A tyrosine on the N-terminal loop marks this site on the TfoX N-terminal domain-containing protein from Chloroflexota. The site also includes two adjacent leucines and several acidic side chains.

Target sequence: MVYDDEILIDDDMKAALDSHFLVIEGVTSGDQFGGVSYLLDGQPFAILMEGVVALRLAPEIMRQGLTLAGVSPFRPPSLDNPIRGWVQFVLLLPEDVPELEGWFRAAMDNVK

Starting minibinder, 77 residues: PDLEGLSPEQAAIFYAAFEFLKAELKKPGKNLSKEQIRKAFDAWLNVVHWVLGVNINAIPEEELEEFFDELVEDVYS

This is the structural model for those sequences.
């Protein structure tokens, strides 16, 4: 019996993001807030949760993202307030991963 | 489904989010199987619960399945 929503990370979604990110030099994965984190040279830039991917973005890029439907401030369930510098994008299917490529690049550029 | 387990405010949020889900799955070029629609629906329920603060556990499972059936009909319409 599953008692924790964080253990509902879809295996196919994780595989899609692993295939997208882990082929890039310097990128590793870890765990953060009950989700799968991705780090560039040790700096986290993306966190996969169920139904969303949170991205660490520069302020002007963050403001642009927040004008889109399906983008909101990132507040993991363990915290009372959104985390500064992070927004989350709805991501429901592995097939949708390529649609976010520009945002993923922006997140990696932000932590370089 | 009438979402009797939710406050009027939570029900309104749920219905708006359901319209977003329908629009998302009907974007051109998506050739979704029923299994893929199920995966999207289940992931979307998590977003509704965590992000939008709607208590999904207050909705009977049979009512959630009625929403799923409606979603499938809409996507294939």
């Amino acid at each position: 019996m599953v008692y924790d929503d964080e253990i509902l990370i879809d295996d196919d979604m994780k595989a899609a993001l692993d295939s997208h990110f882990l082929v890039i030099e310097g990128v590793t994965s870890g765990d953060q807030f009950g989700g799968v984190s991705y780090l560039l040279d040790g700096q986290p830039f993306a966190i996969l949760m169920e139904g969303v991917v949170a991205l660490r973005l520069a302020p002007e890029i963050m403001r642009q993202g927040l004008t889109l439907a399906g983008v909101s401030p990132f507040r993991p369930p363990s915290l009372d307030n959104p985390i500064r510098g992070w927004v989350q994008f709805v991501l429901l299917l592995p097939e949708d991963v390529p649609e976010l490529e520009g945002w993923f690049r922006a997140a990696m550029d932000n932590v370089k | 489904p009438d979402l009797e387990g939710l406050s009027p405010e939570q029900a309104a949020i749920f219905y708006a989010a359901f319209e977003f889900l329908k629009a998302e799955l009907k974007k051109p070029g998506k050739n979704l199987s029923k299994e893929q629609i199920r995966k999207a629906f289940d992931a979307w329920l998590n977003v509704v619960h965590w992000v939008l603060g709607v208590n999904i556990n207050a909705i009977p499972e049979e009512e959630l399945e009625e929403f799923f059936d409606e979603l499938v009909e809409d996507v294939y319409s």

None of these binders has been made or assayed, so all structures and binding effects are predictions. Residues belong to the binder unless marked as the target's. Each candidate edits the current lead, initially the starting design, and only beneficial changes carry forward.

## Candidate 1

What does Asn46Trp/Trp50Ile do in helix 2?

Prediction: The pair is predicted to be strongly deleterious. Asn46 hydrogen-bonds to the backbone of target Glu50, whereas Trp46 only packs against target Tyr3, Ile7 and Glu50. Ile50 still meets target Pro77 and adds a backbone hydrogen bond to target Arg75. Neither edit can be blamed alone.

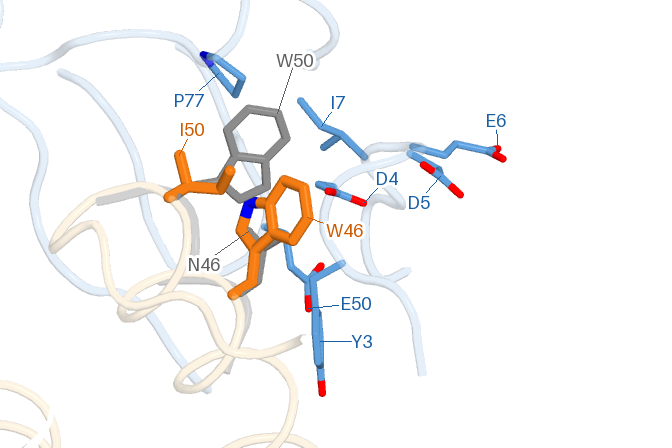
Asn46Trp/Trp50Ile near target Tyr3, Ile7, Glu50 and Pro77, with old side chains gray, new ones orange and target residues blue. Throughout, dashed lines are the polar contacts of just the one model drawn; the text follows the consensus of the predictions, so the two can differ.

## Candidate 2

How does Ala40Val in helix 2 fare?

Prediction: It is predicted to be strongly deleterious. Ala40 rests against target Leu93, and the valine variant cannot be placed reliably. There may be too little room for a branched side chain.

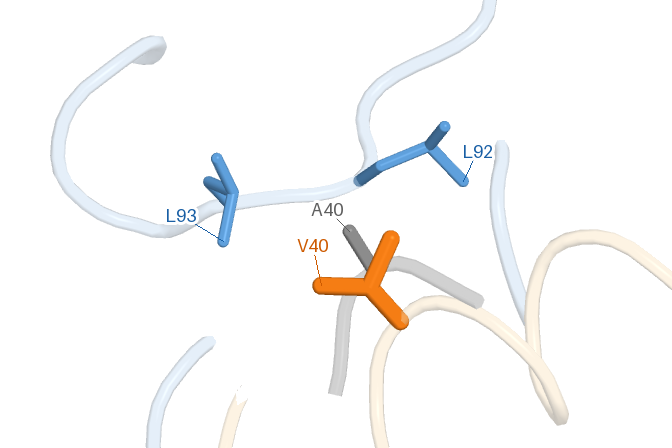
Ala40Val beside target Leu92 and Leu93.

## Candidate 3

What follows from Asp42His in helix 2?

Prediction: This edit is predicted to be beneficial and enters the current lead. Asp42 only grazes target Glu50, while His42 hydrogen-bonds to it and packs against target Tyr3. Leu25 and Lys30 also gain contact with target Leu93. A polar ring plausibly suits this acidic, aromatic neighborhood better than a carboxylate.

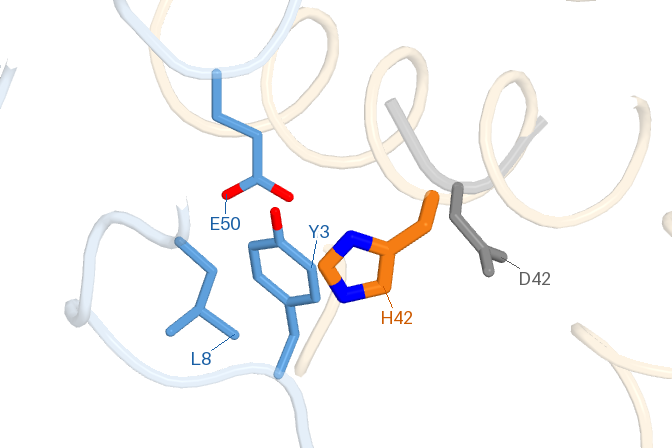
Asp42His with target Tyr3, Leu8 and Glu50.

## Candidate 4

What is the effect of Trp50Leu in helix 2?

Prediction: It is predicted to be deleterious. Trp50 lies against target Pro77 and makes a backbone hydrogen bond to target Arg75. Leucine scarcely reaches either, suggesting that the broad ring matters.

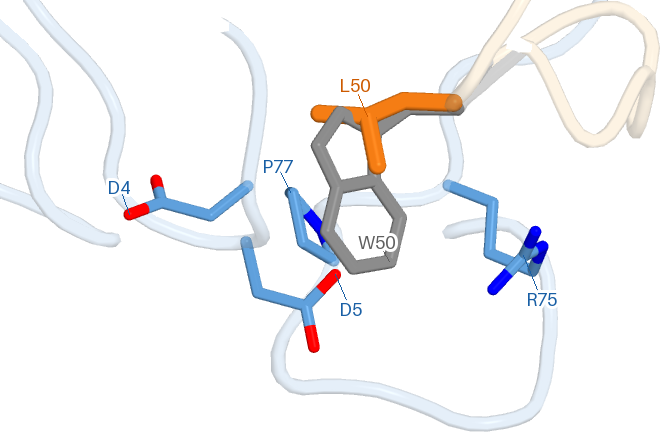
Trp50Leu near target Arg75 and Pro77.

## Candidate 5

How does Asn46Asp compare with the current lead?

Prediction: The swap is predicted to be strongly deleterious. In the current lead, Asn46 packs against and hydrogen-bonds to target Tyr3 and Glu50. The variant has no dependable modelled placement. Aspartate's short side chain may hold a negative charge where the amide donated a hydrogen bond.

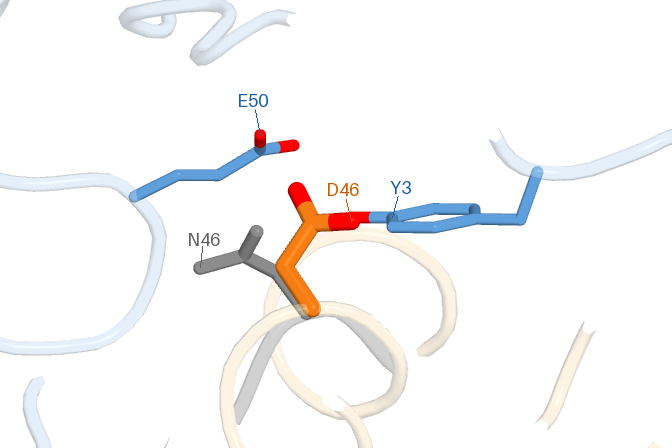
Asn46Asp, overlaid on the earlier design's pose, with target Tyr3 and Glu50.

## Candidate 6

What does Leu32Met do in the loop before helix 2?

Prediction: It is predicted to be strongly deleterious. Both side chains lean on target Leu93, and His42 gains contact with target Met1. These contacts do not explain the drop.

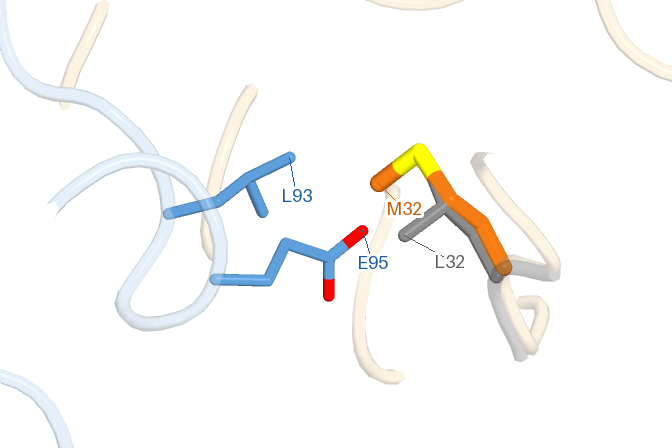
Leu32Met beside target Leu93 and Glu95.

## Candidate 7

How does Lys30Leu/Leu32Phe fare in that loop?

Prediction: Together they are predicted to be strongly deleterious. Lys30 touches target Leu93 and forms a salt bridge with target Asp96; Leu30 instead meets target Glu95. Phe32 stays against target Leu93, while Leu45 and Leu64 reach target Met1. The lost bridge may contribute, but so may replacing Leu32.

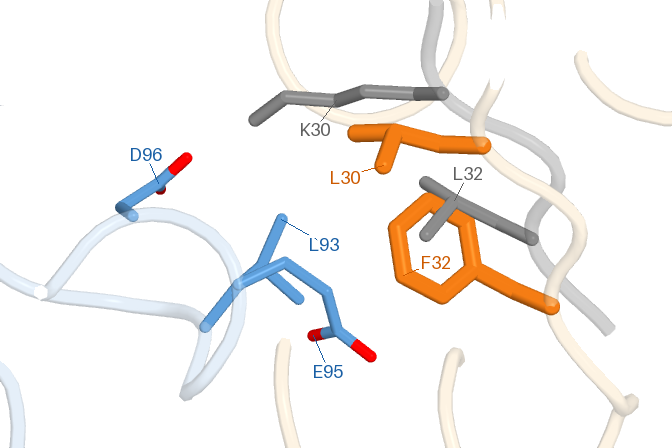
Lys30Leu/Leu32Phe with target Leu93, Glu95 and Asp96.

## Candidate 8

What happens with Leu21Asp in helix 1?

Prediction: The edit is predicted to be deleterious. Either residue only brushes target Leu92, so contacts reveal little. A charge here might disturb the binder's own hydrophobic packing.

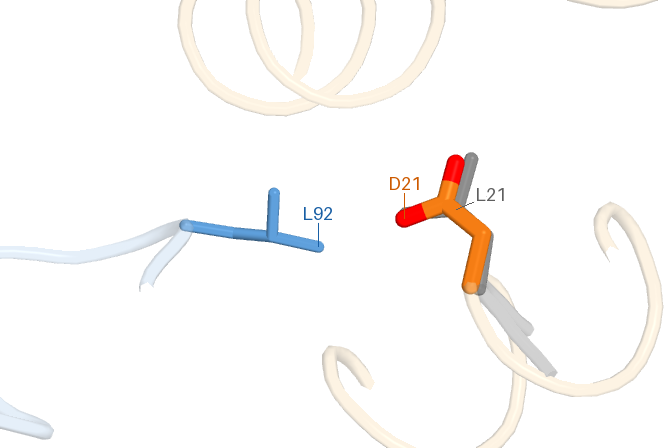
Leu21Asp near target Leu92.

## Candidate 9

Where does Asn46His rank?

Prediction: It is predicted to be neutral. His46 lacks asparagine's hydrogen bonds but packs against target Ile7 and Glu50. Trp50 gains a hydrogen bond to target Tyr3 and Glu61 meets target Val2, which may compensate.

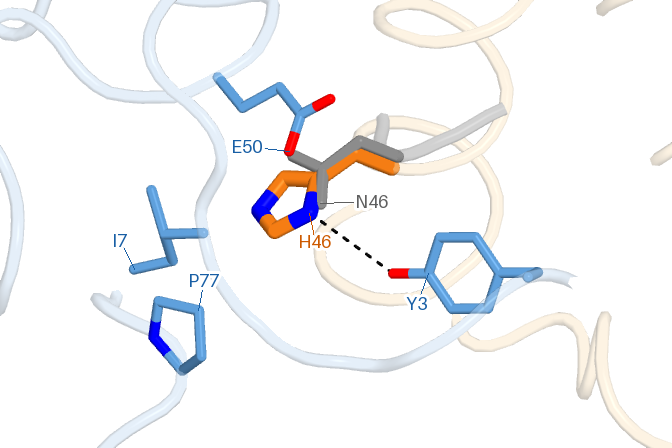
Asn46His among target Tyr3, Ile7, Glu50 and Pro77.

## Candidate 10

What does Lys30Asn/Ala43Met do across the loop and helix 2?

Prediction: The combination is predicted to be neutral. Asn30 gives up the salt bridge to target Asp96 and most contact with target Leu93. Where alanine makes little contact, Met43 reaches target Asp10, Met13, Gly51 and Leu92. Loss and gain may cancel.

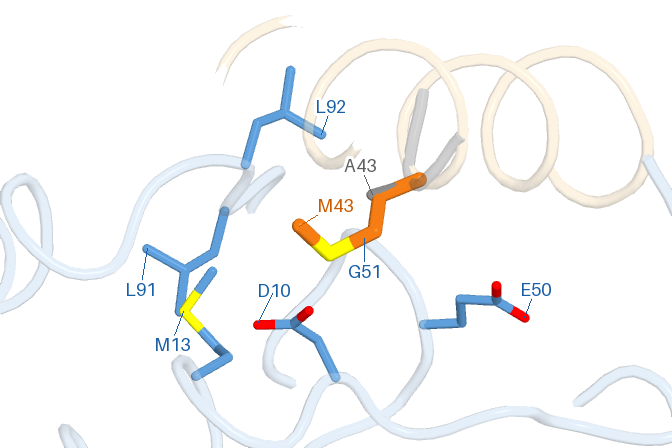
Ala43Met with target Asp10, Met13, Gly51 and Leu92.

## Candidate 11

How does His49Leu in helix 2 compare?

Prediction: It is predicted to be strongly deleterious. His49 sits against target Tyr3, while leucine finds no lasting partner. The binder shifts, bringing Arg38 and Phe41 to target Tyr3 and Val47 to target Val52. The histidine may help set the binder's orientation.

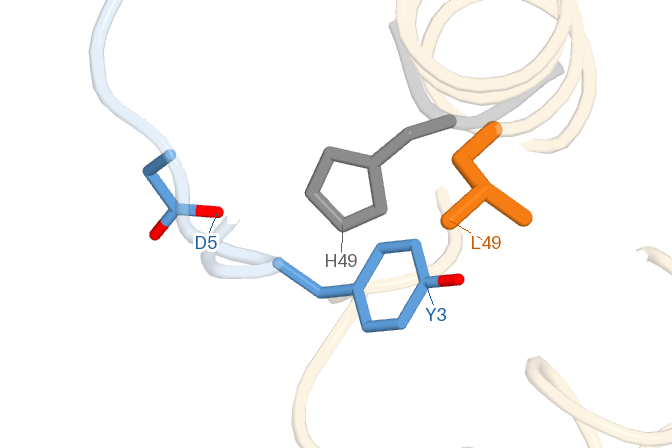
His49Leu near target Tyr3 and Asp5.

## Candidate 12

What follows from Asn46Glu?

Prediction: Glutamate is predicted to be neutral. Of asparagine's contacts, it keeps only packing against target Glu50, to which His42 loses its hydrogen bond. Lys39 replaces Leu25 and Lys30 against target Leu93, Gln36 hydrogen-bonds to target Glu95, and Glu24 nears the like-charged target Glu99. Charge alone therefore cannot explain Asn46Asp; the longer side chain may position its carboxylate more freely.

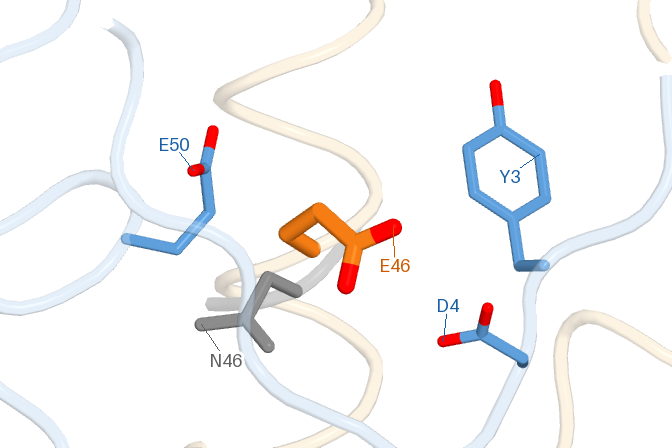
Asn46Glu with target Tyr3, Asp4 and Glu50.

## Candidate 13

What is the effect of Glu61Leu in helix 3?

Prediction: It is predicted to be neutral. Glu61 has no persistent target contact, and Leu61 meets target Val2. This contact near the chain's end apparently adds little.

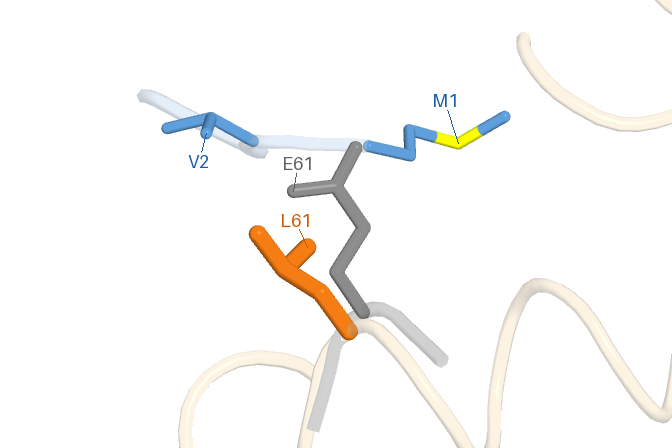
Glu61Leu beside target Met1 and Val2.

## Candidate 14

How does Lys30Arg/Ala43Ile fare?

Prediction: The pair is predicted to be beneficial and joins His42 in the current lead. Arg30 keeps lysine's contacts with target Leu93 and Asp96 and adds a salt bridge to target Glu95. Ile43 packs against target Asp10 and Leu92, where alanine offers little. Trp50 gains target Met49, Val52 and a hydrogen bond to the target Glu50 backbone. Meanwhile, Leu25 leaves target Leu93 and His42 loses its bond to target Glu50.

Arginine's broad charged group plausibly suits two adjacent acids, and isoleucine may fill spare room, but neither edit is tried alone.

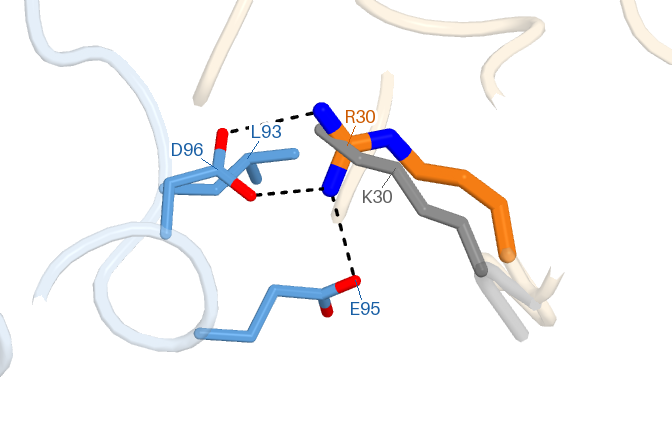
Lys30Arg with target Leu93, Glu95 and Asp96.

## Candidate 15

What does Ala11Arg do in helix 1?

Prediction: It is predicted to be neutral, probably because neither residue makes sustained contact with the target.

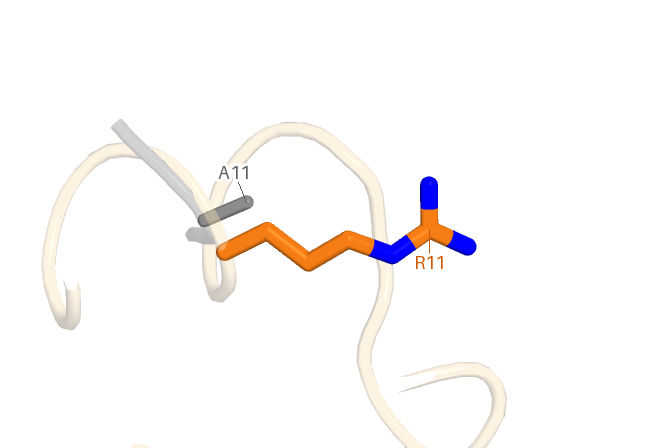
Ala11Arg, with no target residue close enough to draw.

## Candidate 16

Where does Glu61Tyr rank?

Prediction: This edit is predicted to be neutral. Glu61 now skims target Met1 and Val2, and tyrosine holds no stable contact. The position seems peripheral.

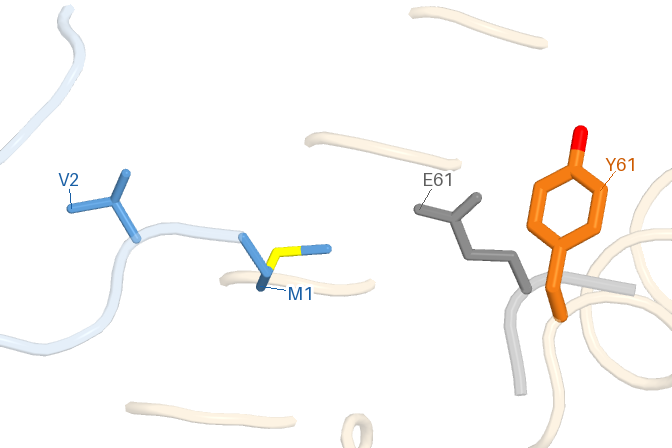
Glu61Tyr near target Met1 and Val2.

## Candidate 17

What happens with His42Lys?

Prediction: Lysine is predicted to be neutral. His42 now rests on target Met1, whereas Lys42 has no regular partner. The earlier gain at this position may thus owe something to removing aspartate.

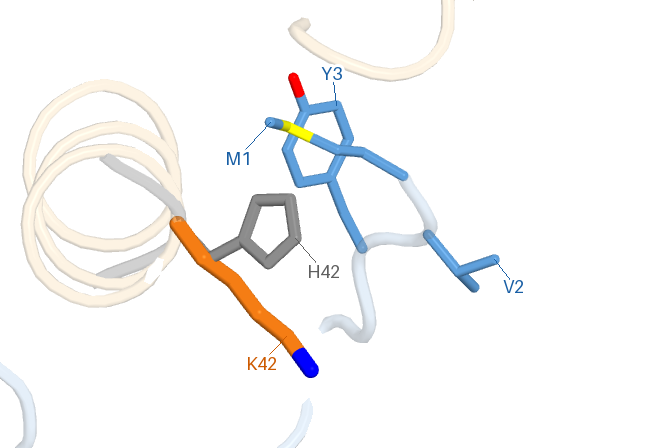
His42Lys with target Met1, Val2 and Tyr3.

## Candidate 18

How does Val51Leu in helix 2 compare?

Prediction: It is predicted to be strongly deleterious. Val51 lightly touches target Val52, Ser72 and Gln88, while Leu51 packs against target Val52 and Pro77. However, His49 loses target Tyr3, and Trp50 loses target Met49 and its bond to the target Glu50 backbone. The extra bulk appears to displace these neighbors.

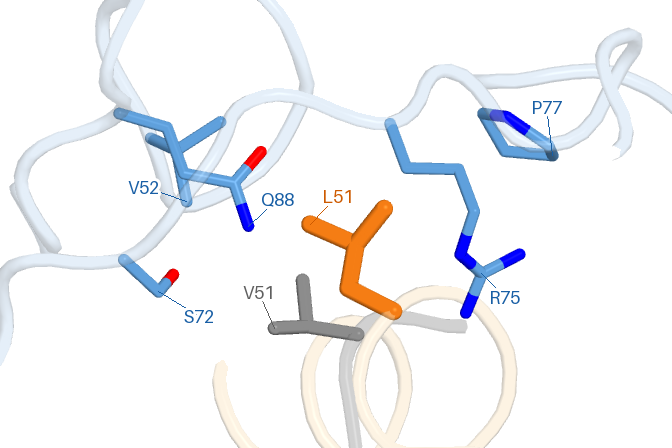
Val51Leu among target Val52, Ser72, Pro77 and Gln88.

## What the target wants

The best design is candidate 14, carrying Lys30Arg/Asp42His/Ala43Ile. It is predicted to be far better than the start, with a confidently modelled interface.

Final sequence: PDLEGLSPEQAAIFYAAFEFLKAELKKPGRNLSKEQIRKAFHIWLNVVHWVLGVNINAIPEEELEEFFDELVEDVYS

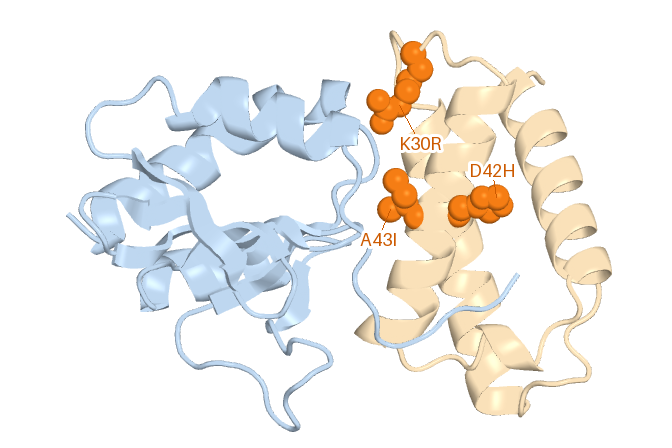
The final complex, with the target pale blue, the binder pale orange and side chains that differ from the start as orange spheres.

The predictions favor a closely fitted hydrophobic face. Leu32 meets target Leu93, Ile43 and Trp44 meet target Leu92, and the large ring of Trp50 spans target Met49, Val52 and Pro77. Phe20 covers target Ala69, Gly70 and Val90, and Val47 covers target Gly51, though these two and Trp44 are never varied.

Around target Tyr3 and Glu50, they favor His49 and a polar residue at 46, where asparagine, histidine and glutamate rank alike. Position 42 takes histidine or lysine. Positive side chains complement the target's acids: Arg30, introduced alongside Ile43, pairs with target Glu95 and Asp96, Lys39 with target Asp10 and Asp12, and Lys27 with target Glu99. Positions 11 and 61 appear tolerant.

The predictions disfavor aspartate at 21, 42 or 46, leucine at 49 or 50, methionine at 32, and even modest added bulk at Ala40 or Val51.